Engineer: The target is a bacteriocin immunity protein from Clostridium.

Target sequence: MKREKISIEEQAELLLNEFKEMYEPKNKIIDEIILKEQNNLSKGEIPQVVLKHVVVAIYRVVFIEKVTVGDSAYKLLQRMDKLSRSNGWLPFGIVNPF

Starting nanobody: EVQLVESGGGLVKPGGSLRLSCAASGFSLSGRIIAWFRQAPGKEREFVSKIRVKGRTRYADSVKGRFTISRDNAKNSLYLQMNSLRAEDTAVYYCARESVLELGDYGIWGQGTLVTVSS

A model of the two together, with the target as the first chain:
Amino acid sequence: MKREKISIEEQAELLLNEFKEMYEPKNKIIDEIILKEQNNLSKGEIPQVVLKHVVVAIYRVVFIEKVTVGDSAYKLLQRMDKLSRSNGWLPFGIVNPF
Amino acid sequence: EVQLVESGGGLVKPGGSLRLSCAASGFSLSGRIIAWFRQAPGKEREFVSKIRVKGRTRYADSVKGRFTISRDNAKNSLYLQMNSLRAEDTAVYYCARESVLELGDYGIWGQGTLVTVSS
């Protein structure tokens, strides 16, 4: 039971759901980024690509708008970034650029 | 504000059936991994069953074939159908949400509901 592996797609879905619940203060632009990429994931986009798009977009908002998402939410972004670099679900012949 | 509340526990005879419910508030069950645990007096809390975001289920060997976990997303509720109950199933049953940061760990727990299987 603790040895069960969950797919990168499911891990991505869990991370996006948790980030949307956890981050503070709430921000309309950040919500729109998350909803867009949740939709992309549900349509079958590569989980690593979805996660990279989220991480890049949210850090850009943080930097440009001088906002925060909170310490716990930053940990989630770090986890998303790490997962985005994994090779688990990439198509044959395509590797995570990191 | 994130909360899990169990219900449906009670006294039942060996061989009987019981259905437990777990109502979630403050979050959507459909986007989370949720599990049932149980704890008998003087024993450690043990895993019973879980359901993943995509609906795949897992069961402890001791309950496989007798217990069924299910989820009703419209009611934001988790269920445990317990059939062919035995005295060793007597325990407080808890529902819990798996932590995303530490997979396999559970950070949100309900208060528990008591199931007693006795003649």

All structures and binding effects here are computed predictions, not experimental findings.

The first design, numbered sequentially along the chain, carries Arg58Val and Leu103Tyr. Binder Arg58 in CDR2 forms a salt bridge with target Glu4, and Leu103 in CDR3 rests against target Ile6. Is binding enhanced?

Analyst: No, predicted binding is essentially unaltered, so the start remains the running best. Neither new side chain is placed reliably, which leaves the tolerance unexplained.

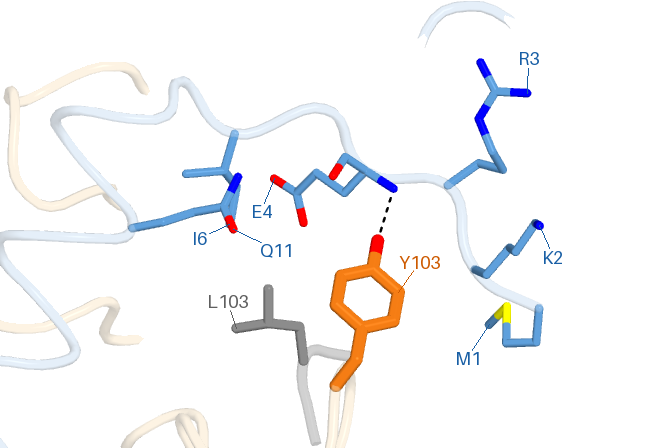
Leu103Tyr near target Ile6 and Gln11, with the old side chain gray, the new one orange and target residues blue. Throughout, dashed lines are the polar contacts of just the one model drawn; the discussion ignores those that don't recur across predictions.

Engineer: Rate Gly31Tyr together with Arg58Val. In CDR1, Gly31 makes a backbone hydrogen bond to target Asn17.

Analyst: Most likely harmful, by prediction. Arg58Val is tolerated in the previous pairing, so suspicion falls on the bulky tyrosine, though it isn't tested alone.

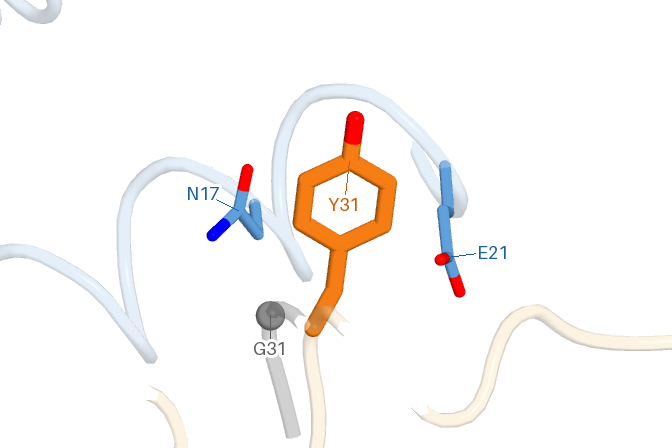
Gly31Tyr near target Asn17 and Glu21.

Engineer: Arg32 in CDR1 lies against target Asn17 and Glu18 and forms salt bridges with Glu18 and Glu21. Is binding impaired by Arg32Phe?

Analyst: Yes, predicted binding is impaired. No dependable pose emerges, but an uncharged ring cannot make those salt bridges, so this acidic stretch of helix probably prefers a positive partner.

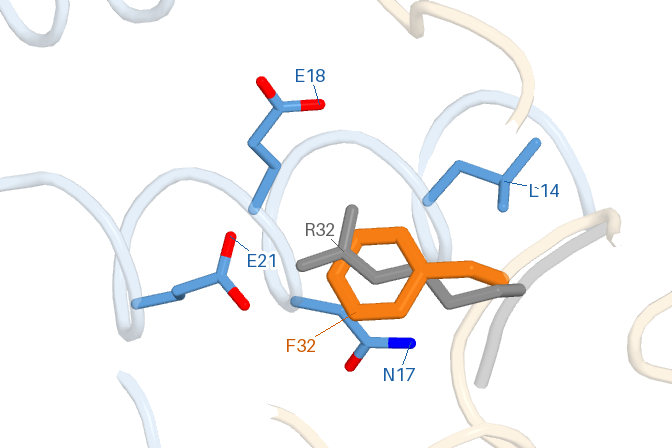
Arg32Phe near target Asn17, Glu18 and Glu21.

Engineer: Arg52 in CDR2 pairs its charge with target Glu4 and Glu10 and touches Ile6. Imagine the running best with only Arg52His. How would its affinity compare?

Analyst: Predicted affinity is comparable, and the mutation isn't kept. Histidine contacts and hydrogen-bonds to both glutamates, which may compensate for the lost salt bridges.

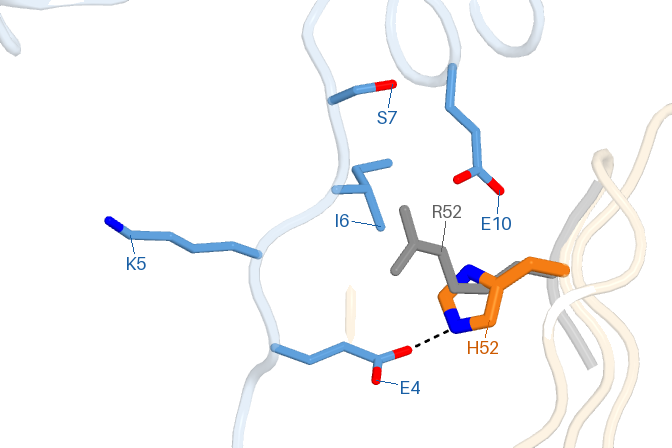
Arg52His near target Glu4, Ile6 and Glu10.

Engineer: Val53 in CDR2 sits against target Glu10, Glu13 and Leu14, with a backbone hydrogen bond to Glu10. Arg97 in CDR3 bridges to target Glu18 and Glu21. What consequence do Val53Ser and Arg97Leu have?

Analyst: Modelled binding becomes weaker, with no clear pose. Serine offers less nonpolar surface and leucine removes a charge, so either could contribute.

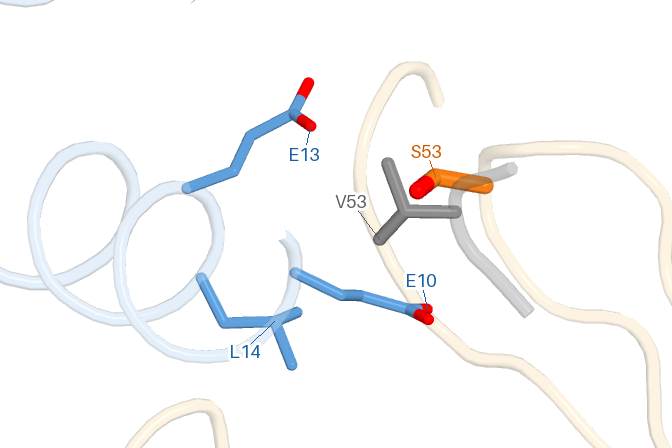
Val53Ser laid onto the earlier design's pose, near target Glu10, Glu13 and Leu14.

Engineer: Lys54 in CDR2 forms salt bridges with target Glu9 and Glu13. Pick the word for binding with Lys54Arg: stronger or weaker?

Analyst: Neither; it's predicted to be about equal, so lysine stays. Arginine keeps both bridges, although binder Val53 loses contact with target Glu13. Either positive residue seems to serve.

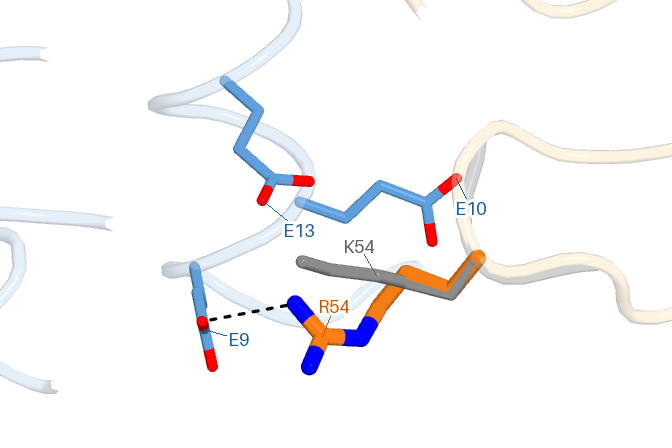
Lys54Arg near target Glu9, Glu10 and Glu13.

Engineer: In CDR1, Gly26 only grazes target Glu21, while Ile33 leans on target Leu14. Is binding enhanced by Gly26Leu with Ile33Pro?

Analyst: No, it's predicted to be diminished, and the new contacts are uncertain. Proline could disturb the packing against target Leu14, and both mutations restrict the backbone, which might reshape the loop.

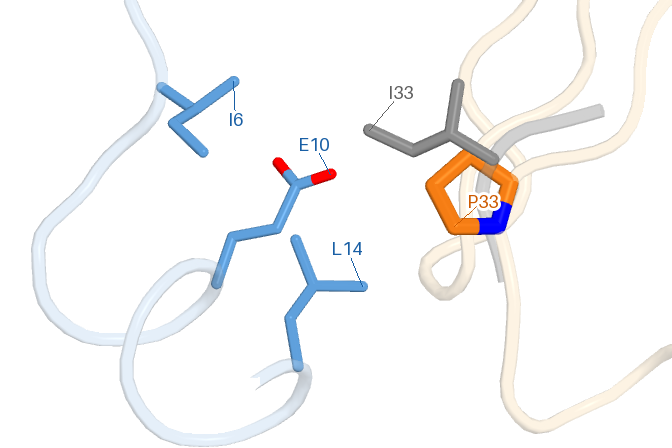
Ile33Pro near target Ile6, Glu10 and Leu14.

Engineer: Rate Phe27Tyr with Arg97His. Phe27 in CDR1 hardly reaches target Glu21, while binder Arg97 pairs with both that residue and target Glu18.

Analyst: Harmful, most likely, in the predictions. Histidine is shorter than arginine and mostly neutral, and tyrosine adds a hydroxyl, but without a trustworthy pose the cause stays open.

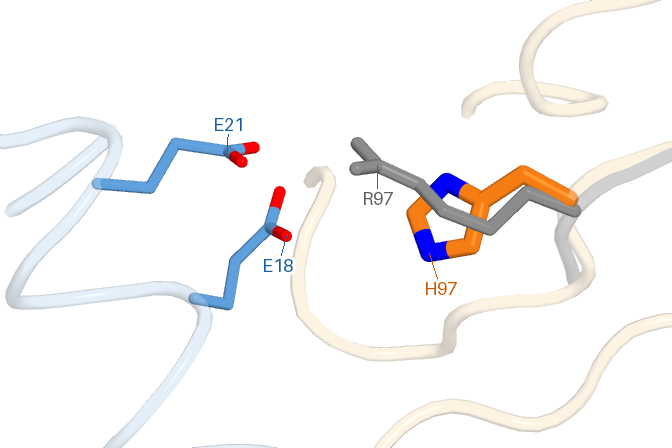
Arg97His laid onto the earlier design's pose, near target Glu18 and Glu21.

Engineer: Is binding impaired by Arg32His with Val53Tyr? These replace the arginine bridging target Glu18 and Glu21 and the valine against target Glu10, Glu13 and Leu14.

Analyst: Yes, computed binding is impaired. The geometry is unresolved, but the result fits the cost of losing positive charge suggested by Arg32Phe. Tyrosine may also be too large for position 53.

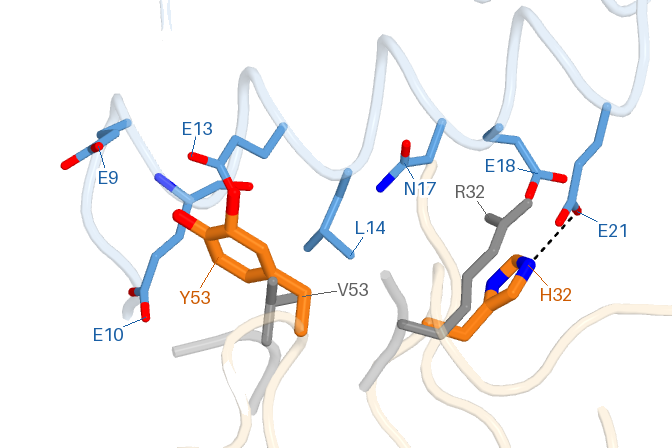
Val53Tyr and Arg32His near target Glu10, Glu13, Leu14, Glu18 and Glu21.

Engineer: Imagine changing only Gly31Leu and Val53Leu, at the residues making backbone hydrogen bonds to target Asn17 and Glu10, respectively. How would affinity compare?

Analyst: Predicted affinity is far higher, and this becomes the running best. Leu31 keeps the backbone bond and adds packing against target Asn17. Leu53 covers target Glu13 and Leu14 but lets go of Glu10. Elsewhere, binder Ser28 gains hydrogen bonds to target Glu21, and binder Leu101 settles against target Arg79.

Salt bridges disappear from binder Lys54, Arg58 and Arg97 to target Glu9, Glu4 and Glu21, respectively. A closer fit along the helix plausibly outweighs those losses, though neither leucine can be credited alone.

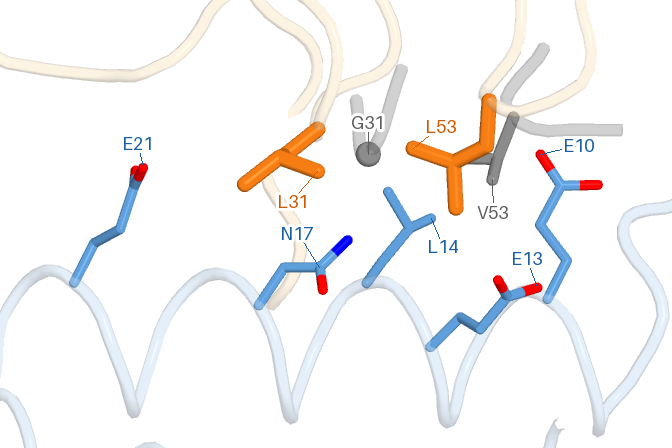
Val53Leu and Gly31Leu near target Glu13, Leu14 and Asn17.

Engineer: Binder Leu103 now touches target Ile6 and Gln11. What consequence does Leu103Phe have?

Analyst: Predicted binding becomes stronger, and the mutation is carried forward. Phenylalanine keeps both contacts and also reaches target Leu14, so the larger ring probably covers this nonpolar patch more fully. Binder Arg58 regains its bridge to target Glu4, and binder Leu101 trades packing against target Arg79 for a backbone hydrogen bond.

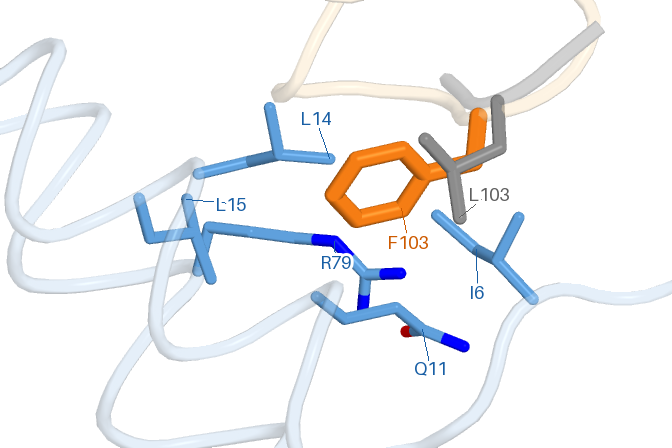
Leu103Phe near target Ile6, Gln11 and Leu14.

Engineer: Ser28 in CDR1 hydrogen-bonds to target Glu21 through backbone and side chain, and binder Arg97 still bridges to target Glu18. Pick the word for Ser28Thr with Arg97Asn: stronger or weaker?

Analyst: Stronger, by prediction, and both join the running best. Thr28 keeps the hydrogen bonds, Asn97 makes no consistent target contact, and binder Val100 loses touch with target Glu18. These contacts don't explain the gain, though threonine's branched side chain might steady the loop.

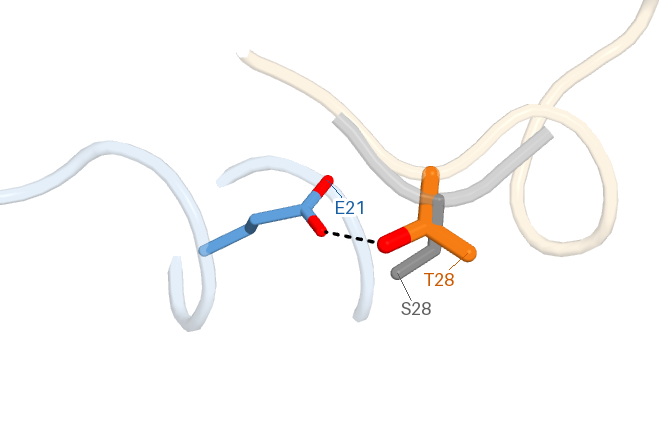
Ser28Thr near target Glu21.

Engineer: Binder Arg32 still pairs with target Glu18 and Glu21, and binder Ile33 now contacts target Ile6 and Leu14. Is binding enhanced by Arg32Tyr with Ile33Arg?

Analyst: No, predicted binding is greatly diminished. There's no reliable pose, but the pair plausibly removes a charge from an acidic patch while pushing one into a nonpolar patch.

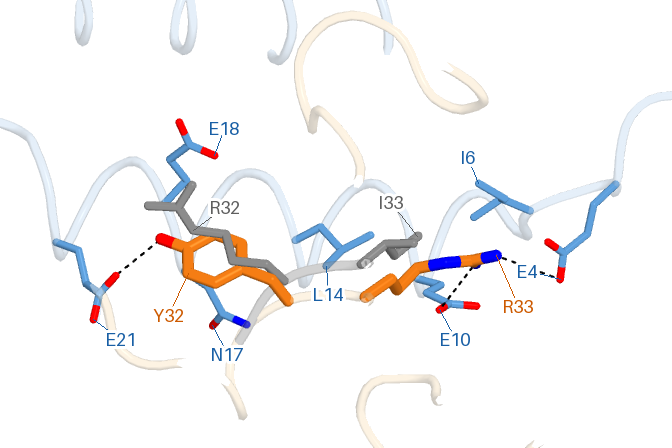
Arg32Tyr and Ile33Arg near target Ile6, Leu14, Glu18 and Glu21.

Engineer: Rate Arg52Ile with Phe103His. Binder Arg52 bridges to target Glu4 and Glu10, and binder Phe103 covers target Ile6, Gln11 and Leu14.

Analyst: Most likely very harmful, as modelled. Ile52 merely brushes target Ile6 and Glu10, and His103 retains only Ile6. Unlike histidine at 52, isoleucine has no side-chain hydrogen bonds to offer the glutamates, while the smaller, polar ring at 103 covers less surface. Both losses may matter.

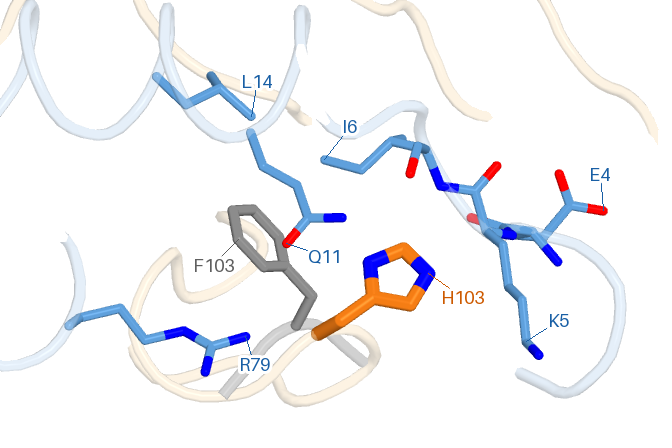
Phe103His near target Ile6, Gln11 and Leu14.

Engineer: Is binding impaired by Leu31Arg with Arg32Phe? The leucine lies against target Asn17 with a backbone hydrogen bond, and the original arginine holds target Glu18 and Glu21.

Analyst: Yes, predicted binding is severely impaired, and the new side chains can't be placed with confidence. Arg32Phe is already unfavorable alone in the starting design, and an arginine next door apparently can't substitute. Losing the leucine's packing may add to the cost.

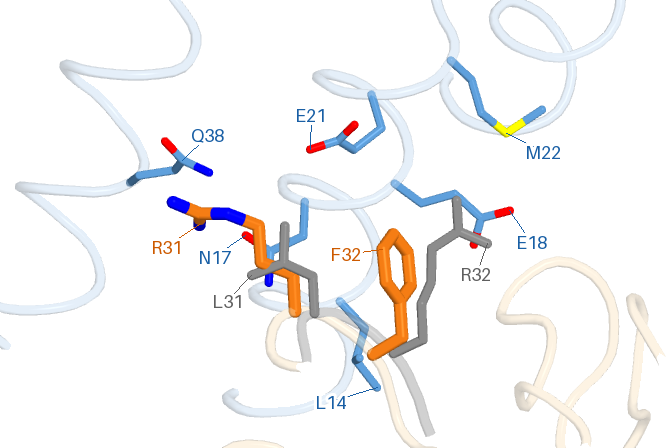
Leu31Arg and Arg32Phe near target Asn17, Glu18 and Glu21.

Engineer: Val100 in CDR3 nestles against target Leu14 and Leu15. Imagine the running best with only Val100Phe. How would its affinity compare?

Analyst: Predicted affinity is far lower. No settled pose shows why, but both residues are hydrophobic, so size or shape is the likely problem: the ring may not fit where valine does.

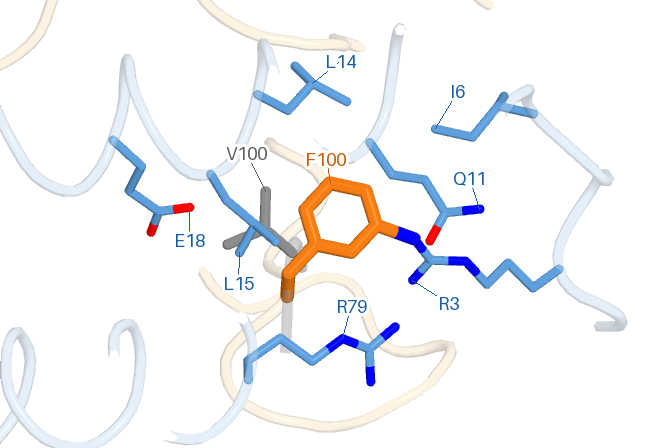
Val100Phe near target Leu14, Leu15 and Glu18.

Engineer: Which design is best overall?

Analyst: The one carrying Ser28Thr, Gly31Leu, Val53Leu, Arg97Asn and Leu103Phe. It is predicted to bind far better than the start, with a confidently modelled interface.

Its sequence: EVQLVESGGGLVKPGGSLRLSCAASGFTLSLRIIAWFRQAPGKEREFVSKIRLKGRTRYADSVKGRFTISRDNAKNSLYLQMNSLRAEDTAVYYCANESVLEFGDYGIWGQGTLVTVSS

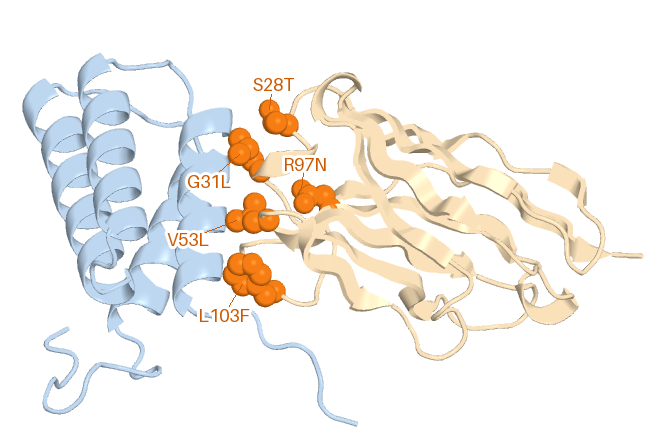
The final complex, with the target pale blue, the binder pale orange and side chains that differ from the start as orange spheres.

Engineer: What does this target want from a binder?

Analyst: The predictions favor a fitted nonpolar center over target Ile6, Leu14 and Leu15, supplied by binder Ile33, Leu53, a compact Val100 and an aromatic Phe103. Binder Leu31 extends the packing to target Asn17, and binder Leu101 to target Lys75 and Leu76.

Around that center, they favor partners for the target's glutamates: a positive Arg32 for Glu18 and Glu21, a hydrogen-bonding Thr28 for Glu21, and arginine or possibly histidine at 52 for Glu4 and Glu10. The binder's salt bridges from 58 and 97 appear dispensable in some combinations.

They argue most directly against phenylalanine at binder positions 32 and 100. Less certainly, since these come in pairs, they disfavor tyrosine or arginine at 31, proline or arginine at 33, isoleucine at 52, serine or tyrosine at 53, and histidine at 103.